# Reshaping a minibinder against a bacterial dehydratase

The target is a putative bacterial pterin-4-alpha-carbinolamine dehydratase: MTRRRLLDEHEIDELVEAHPRWRREGDRLVAVFDFADFTAAFAWMTAVALISERLDHHPDWSNSWNHVEVRLSTHSAGGVTDLDRAWVDAVEALELTPRT

The starting binder has 94 residues: MSSSIFSDITIEKFKRFLEKVDKEKSGELKIIYLGATAAIAIESGNPEFIKLIEEYIKKYTGKDMKEFQSDKFKLMNKNPELARKGLKEIAKDL

Predicted structure:
Amino acid sequence: MTRRRLLDEHEIDELVEAHPRWRREGDRLVAVFDFADFTAAFAWMTAVALISERLDHHPDWSNSWNHVEVRLSTHSAGGVTDLDRAWVDAVEALELTPRT
Amino acid sequence: MSSSIFSDITIEKFKRFLEKVDKEKSGELKIIYLGATAAIAIESGNPEFIKLIEEYIKKYTGKDMKEFQSDKFKLMNKNPELARKGLKEIAKDL
């Protein structure tokens, strides 16, 4: 089992540069995703849910119609960890993730 | 660019997801497995997988992919614990 390791400020900066929709908000990462309609949003959420189950790491998120807000941290570590980075990298690589 | 974890799915592994659909006796879990397997097929970018899951969706629901996504995914939200159980079962083999 990979131990949860807090990312330093440089690593967080690199993550945000690689994935510009994401930003640091206190001890968490936040992003907004917009889709063409609810069906597209829900198909994407299903793929994200599979990633979350595989990593055993789940976001705090909400969906309204075509709009999904995601807030991600490792609560037990008190901040953003390499597990959060792995989750973001996997989700941003999804075919269904909107290009921006 | 980074590979999706779905891009390395072999035809043998994909067929095992289809077998889980076939063998599942619960209609609701079967729908959850269909939905998860459809997400895998789409994310793989493999046209053969997409063709297979479209056939399975038609076989079990009489619907095409778009109708299935529009109608059936709302039912997954109605029982979130069952949805999570089914998604976790599929995710084990990713």

The site is a largely hydrophobic helical stretch of the target, from Phe38 to Arg54, together with Ala93 to Leu96 near its C-terminus. The binder meets it with helices 2, 4 and 5 and both ends of its chain. All structures and binding effects here are computed, and none has been checked by experiment. Each round swaps residues in the parent, the best binder so far.

## Round 1: Ile42Val and Arg84Ala

We change isoleucine 42 to valine and arginine 84 to alanine. The isoleucine rests against target Leu96, and the arginine forms a salt bridge with target Glu53. The pair is predicted to weaken binding. Valine keeps its contact but alanine makes none, so the lost bridge is the likelier cause.

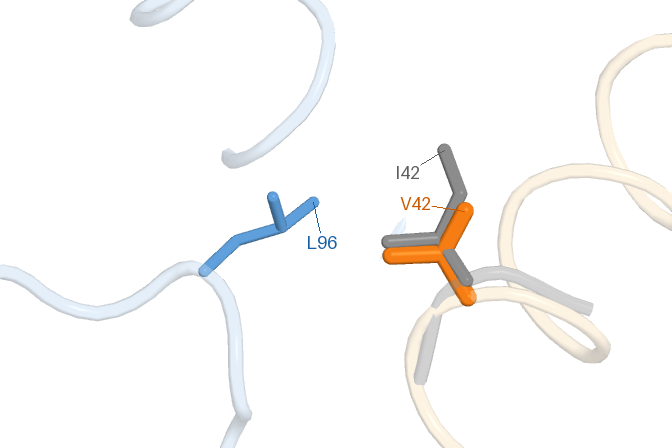
Ile42Val beside target Leu96, with the old side chain gray, the new one orange and target residues blue. Throughout, dashed lines are the polar contacts of just the one model drawn; the description keeps to bonds found in a majority of the models.

## Round 2: Ile5Thr and Ser70Pro

Next come isoleucine 5 to threonine and serine 70 to proline. Only the isoleucine has a steady partner, target Arg54. The result is predicted to bind worse. Neither new residue engages the target, and proline may also strain helix 4.

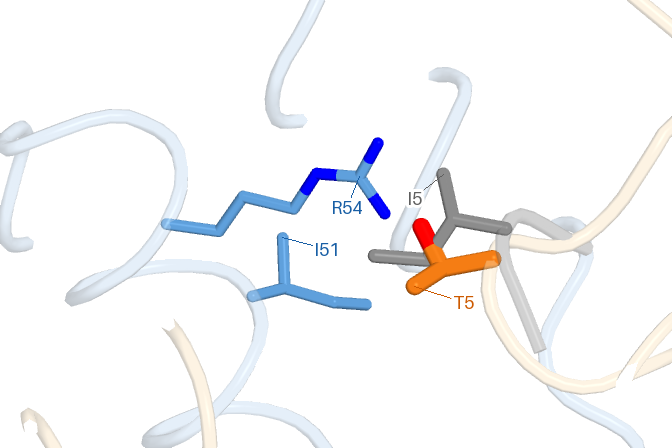
Ile5Thr with target Ile51 and Arg54.

## Round 3: Ile5Leu and Leu94Met

The swaps are isoleucine 5 to leucine and leucine 94 to methionine. Both old residues meet target Arg54, the latter through a backbone hydrogen bond. This is predicted to be harmless but no improvement, so the parent stays. Leucine adds target Ile51 and methionine finds target Leu50, perhaps offsetting the loss of the hydrogen bond and of binder Ile90's contact with Leu50.

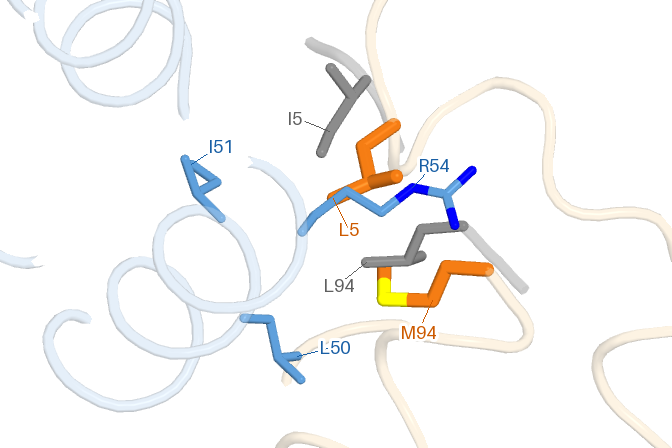
Ile5Leu and Leu94Met with target Leu50, Ile51 and Arg54.

## Round 4: Glu43Lys and Phe73Ile

We try glutamate 43 to lysine and phenylalanine 73 to isoleucine. The glutamate lies against target Ala47 and Leu94 to Leu96, hydrogen-bonding to the backbone of Glu95 and Leu96; the ring touches target Phe42. The swaps are predicted to destabilize the complex greatly, and no reliable pose emerges. Lysine cannot accept those bonds and may suit the greasy surroundings poorly, though isoleucine could be equally responsible.

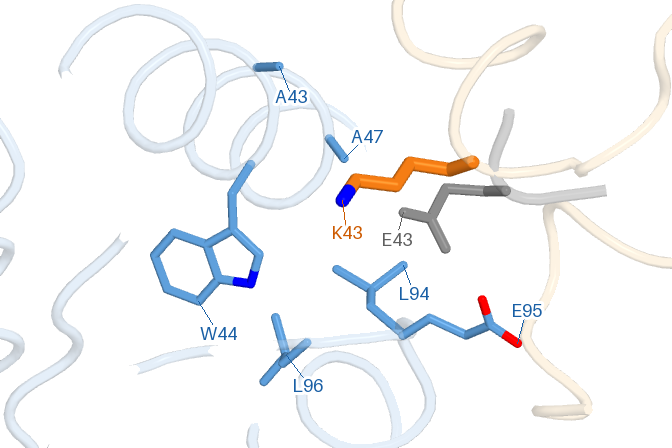
Glu43Lys with target Ala47, Leu94, Glu95 and Leu96.

## Round 5: Phe6Met and Leu87Ile

This round takes phenylalanine 6 to methionine and leucine 87 to isoleucine. Both cover target Leu50, and the ring also reaches target Ile51 and Leu94. The variant is predicted to bind far worse, with its placement uncertain. Both replacements are hydrophobic, so shape probably matters here.

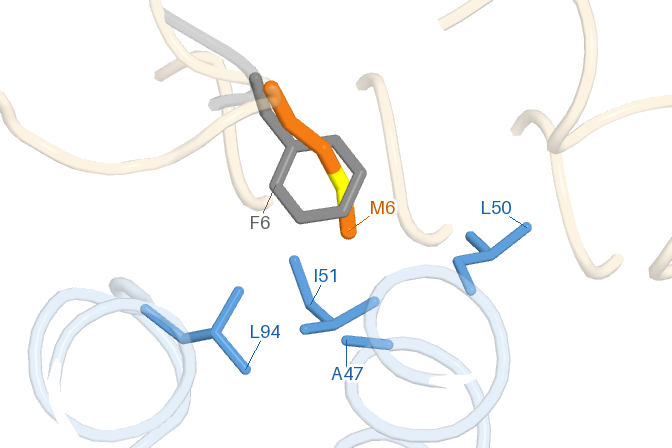
Phe6Met with target Ala47, Leu50, Ile51 and Leu94.

## Round 6: Ser70Pro and Arg84Ser

We combine serine 70 to proline, away from the target, with arginine 84 to serine, at the bridge to target Glu53. Together they are predicted to be very harmful, leaving no dependable docking. Lost charge pairing and a strained helix could both contribute.

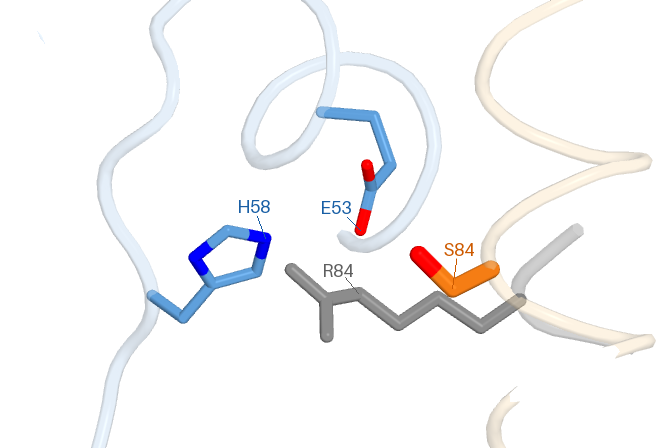
Arg84Ser with target Glu53 and His58.

## Round 7: Lys72Gln and Lys88Arg

Here we change lysine 72 to glutamine and lysine 88 to arginine. The first has no lasting contact, and the second only grazes target Glu53. The pair is predicted to strengthen binding and becomes the parent. Glutamine lies against target Phe42 and hydrogen-bonds to target Thr46, while arginine bridges to Glu53; either could explain the gain. Binder Ser4 also settles against target Ala93 and Leu94, though binder Gln69 slips off target Thr39.

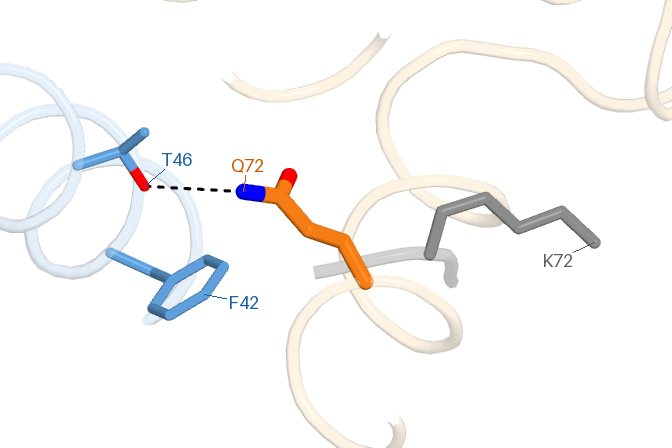
Lys72Gln with target Phe42 and Thr46.

## Round 8: Ile40His and Phe73Ile

The swaps are isoleucine 40 to histidine, over target Leu50, and phenylalanine 73 to isoleucine, against target Phe38 and Phe42. They are predicted to weaken binding sharply, and the pose becomes unreliable. A polar ring probably suits Leu50 badly, but Ile73 also featured in round 4 and remains a suspect.

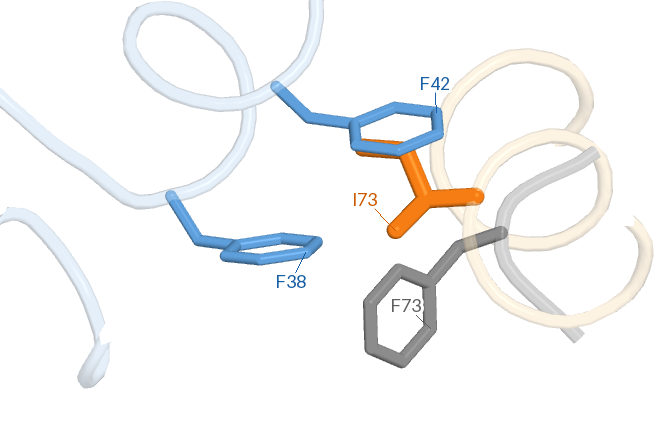
Phe73Ile, overlaid on the parent's pose, with target Phe38 and Phe42.

## Round 9: Glu43Val and Phe73Gln

Now we take glutamate 43 to valine and phenylalanine 73 to glutamine. The glutamate still bonds to the backbone of target Glu95 and Leu96, and the ring still meets target Phe38 and Phe42. This is predicted to stabilize the complex, and both swaps carry forward.

Valine gives up the hydrogen bonds but fits against target Ala47, Leu94 and Leu96, plausibly sparing the cost of burying a charge. Glutamine keeps both aromatic partners, so position 73 does not require a ring. Binder Ile42 moves from target Leu96 to target Ala43, which binder Ala39 now touches too, and binder Gln69 bonds to the backbone of target Thr39.

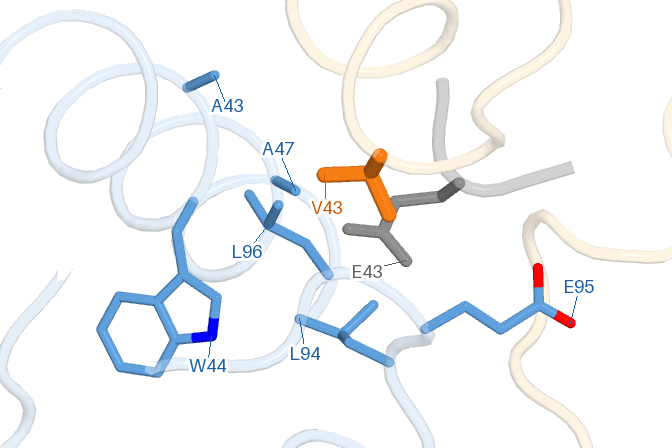
Glu43Val with target Ala47, Leu94, Glu95 and Leu96.

## Round 10: Ala39Gly and Ala91Lys

We change alanine 39 to glycine and alanine 91 to lysine. The first nestles among target Ala43, Thr46 and Ala47; the second touches target Leu50. The variant is predicted to bind much worse. Glycine hardly reaches the surface, lysine meets target Glu53 without a salt bridge, and the hydrogen bonds to target Thr46 and Arg54 vanish. Losing the methyl at 39 may leave a gap and loosen helix 2.

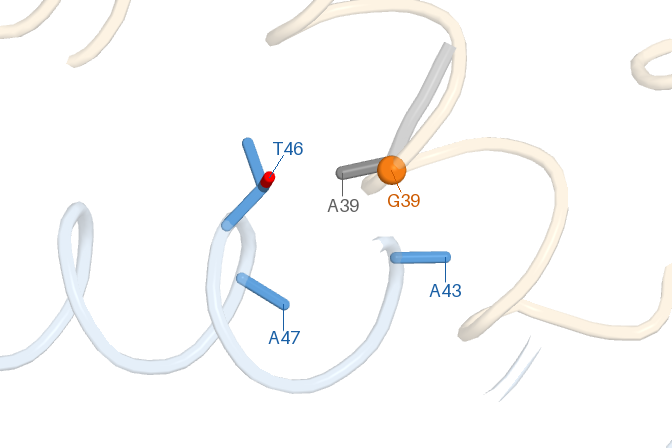
Ala39Gly with target Ala43, Thr46 and Ala47.

## Round 11: Gly35Thr and Gln69Tyr

Next are glycine 35 to threonine and glutamine 69 to tyrosine. The glycine skims target Thr46, while the glutamine hydrogen-bonds to target Thr39 and touches target Phe42. The pair is predicted to be harmful. Threonine adds little, and tyrosine reaches target Ala43 but loses the bonds to Thr39. Binder Gln72 also releases Thr46, losses that apparently outweigh a new bond from binder Gln73 to target Asn63.

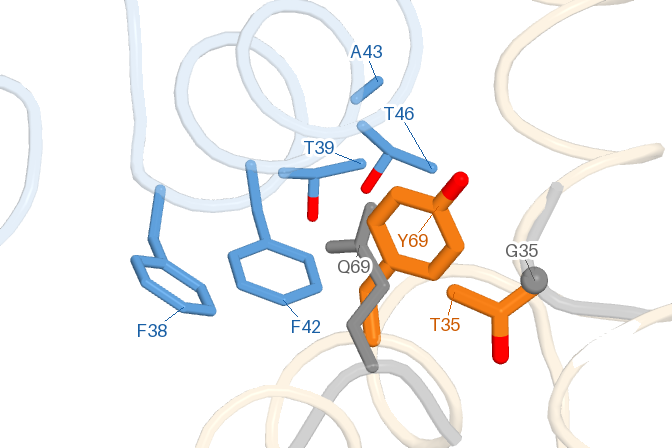
Gln69Tyr and Gly35Thr with target Thr39, Phe42, Ala43 and Thr46.

## Round 12: Ser3Trp and Gln69Trp

We try serine 3 to tryptophan, at a glancing contact with target Ala93, and glutamine 69 to tryptophan, at the bonds to target Thr39. This is predicted to destabilize the complex severely. Trp3 stays peripheral, while Trp69 behaves like tyrosine, and the bonds to target Thr39 and Thr46 disappear again. Bulk at 69 seems a poor substitute for an amide.

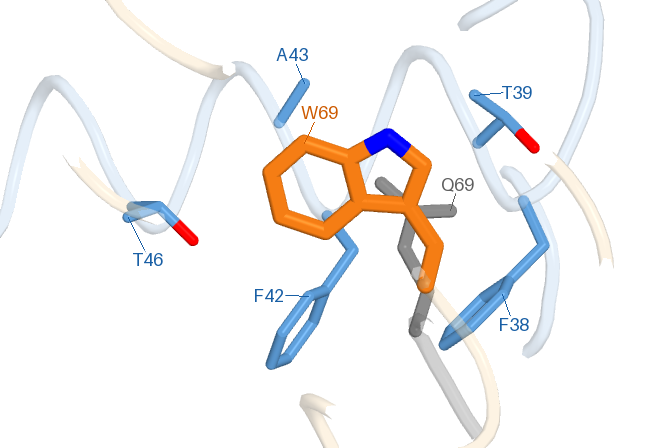
Gln69Trp with target Thr39, Phe42, Ala43 and Thr46.

## Round 13: Phe6Gln and Arg84Ile

The swaps are phenylalanine 6 to glutamine and arginine 84 to isoleucine. The ring spans target Ala47, Leu50, Ile51 and Leu94, and the arginine pairs with target Glu53 and Asp56. The result is predicted to bind far worse and has no trustworthy pose. Both replacements look mismatched: polar against a hydrophobic patch, and nonpolar beside acids.

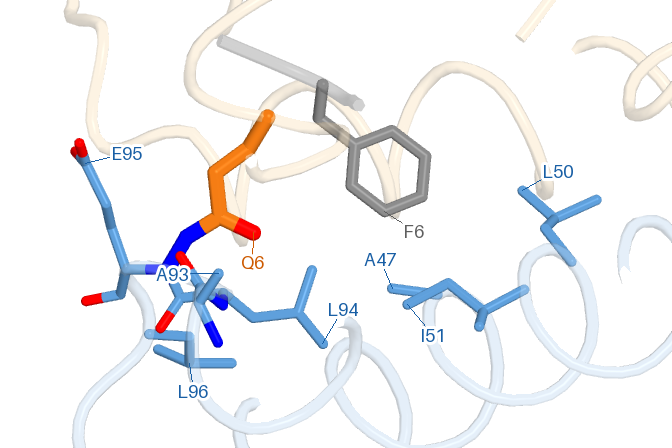
Phe6Gln with target Ala47, Leu50, Ile51 and Leu94.

## Round 14: Gln72Asn and Leu87Met

We take glutamine 72 to asparagine and leucine 87 to methionine. The glutamine engages target Phe42 and Thr46, and the leucine covers target Leu50. These are predicted to weaken binding. Methionine extends to Thr46 and target Ala49, but asparagine seems too short to bond to Thr46, and binder Gln69 loses target Thr39.

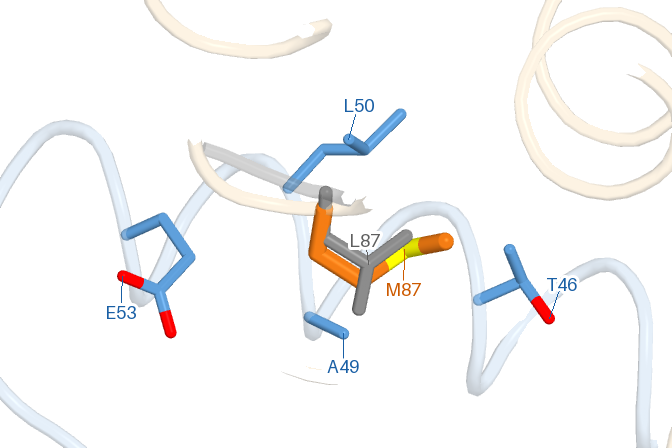
Leu87Met with target Thr46, Ala49, Leu50 and Glu53.

## Round 15: Ser3Leu and Ala39Arg

Here we change serine 3 to leucine, near target Ala93, and alanine 39 to arginine, among target Ala43, Thr46 and Ala47. The pair is predicted to be severely harmful, with no credible docking. Arginine probably cannot fit where a methyl sits snugly.

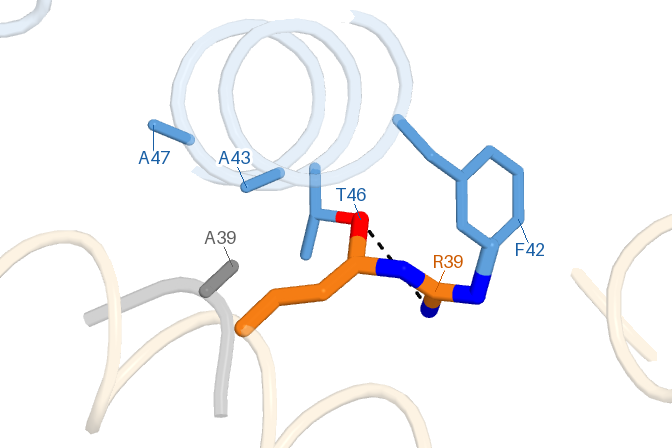
Ala39Arg with target Phe42, Ala43, Thr46 and Ala47.

## Round 16: Met76Glu and Leu87Tyr

We try methionine 76 to glutamate, which alters a faint contact with target Phe42, and leucine 87 to tyrosine, over target Leu50. The combination is predicted to be helpful and becomes the parent. Glutamate only brushes the surface, while tyrosine covers target Thr46, Ala49 and Leu50. Methionine reached the same residues in round 14, so the gain may reflect the broad ring, the retained Gln72, or Glu76 itself.

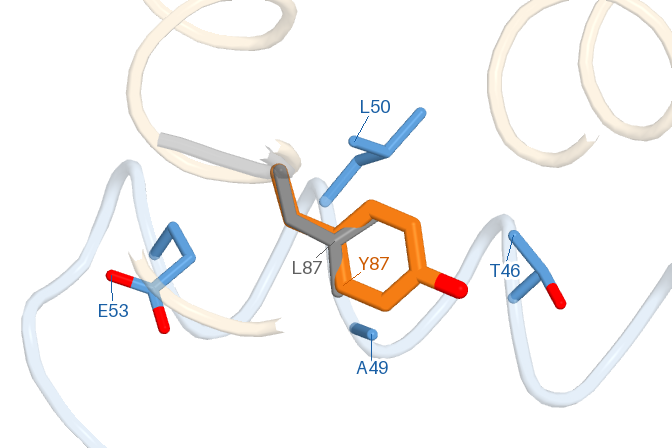
Leu87Tyr with target Thr46, Ala49, Leu50 and Glu53.

## Round 17: Ser4Glu and Ile42Val

The swaps are serine 4 to glutamate and isoleucine 42 to valine. The serine touches target Ala93 and Leu94 and hydrogen-bonds to target Glu95; the isoleucine meets target Ala43. They are predicted to weaken binding greatly. Valine keeps its partner, but glutamate disengages, perhaps repelled by Glu95. Binder Leu94 also stops leaning on target Leu50 and Arg54.

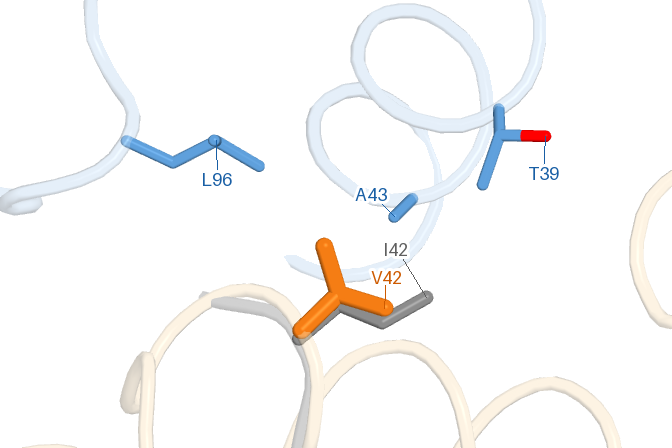
Ile42Val with target Thr39, Ala43 and Leu96.

## What this target wants

The best design is the one from round 16: MSSSIFSDITIEKFKRFLEKVDKEKSGELKIIYLGATAAIAIVSGNPEFIKLIEEYIKKYTGKDMKEFQSDQQKLENKNPELARKGYREIAKDL

It carries Val43, Gln72, Gln73, Glu76, Tyr87 and Arg88, and is predicted to bind far better than the start, with a confidently modeled interface.

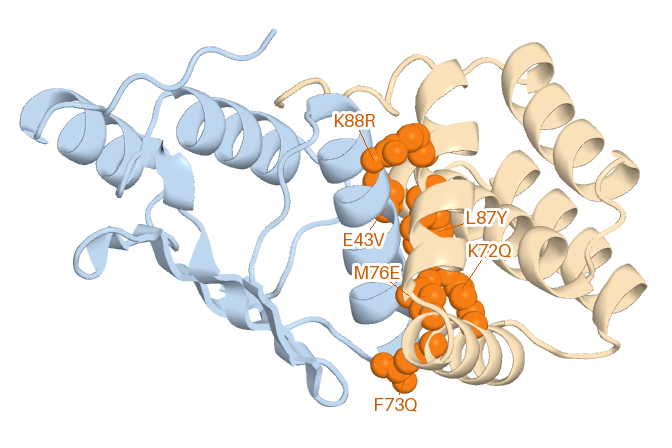
The final complex, with the target pale blue, the binder pale orange and side chains changed from the start as orange spheres.

Swaps always came in pairs, so individual preferences are inferences. The predictions favor hydrophobic cover around target Leu50, supplied by binder Phe6, Ala36, Ile40, Tyr87, Ile90 and Leu94. Beside it, they favor an alanine at binder position 39 and a compact nonpolar residue at 43.

At the edges, they favor binder glutamines at 69, 72 and 73, which lie against target Phe42 while hydrogen-bonding to target Thr39, Thr46 and Asn63, respectively. Arginines at binder positions 84 and 88 suit target Glu53, and binder Ser4 suits target Glu95.

They argue against replacing binder Phe6 or Arg84, putting glycine or a large residue at 39, aromatic rings at 69, or an acid at 4, and shortening Gln72. Proline at 70 and isoleucine at 73 also appear only in variants predicted to bind worse.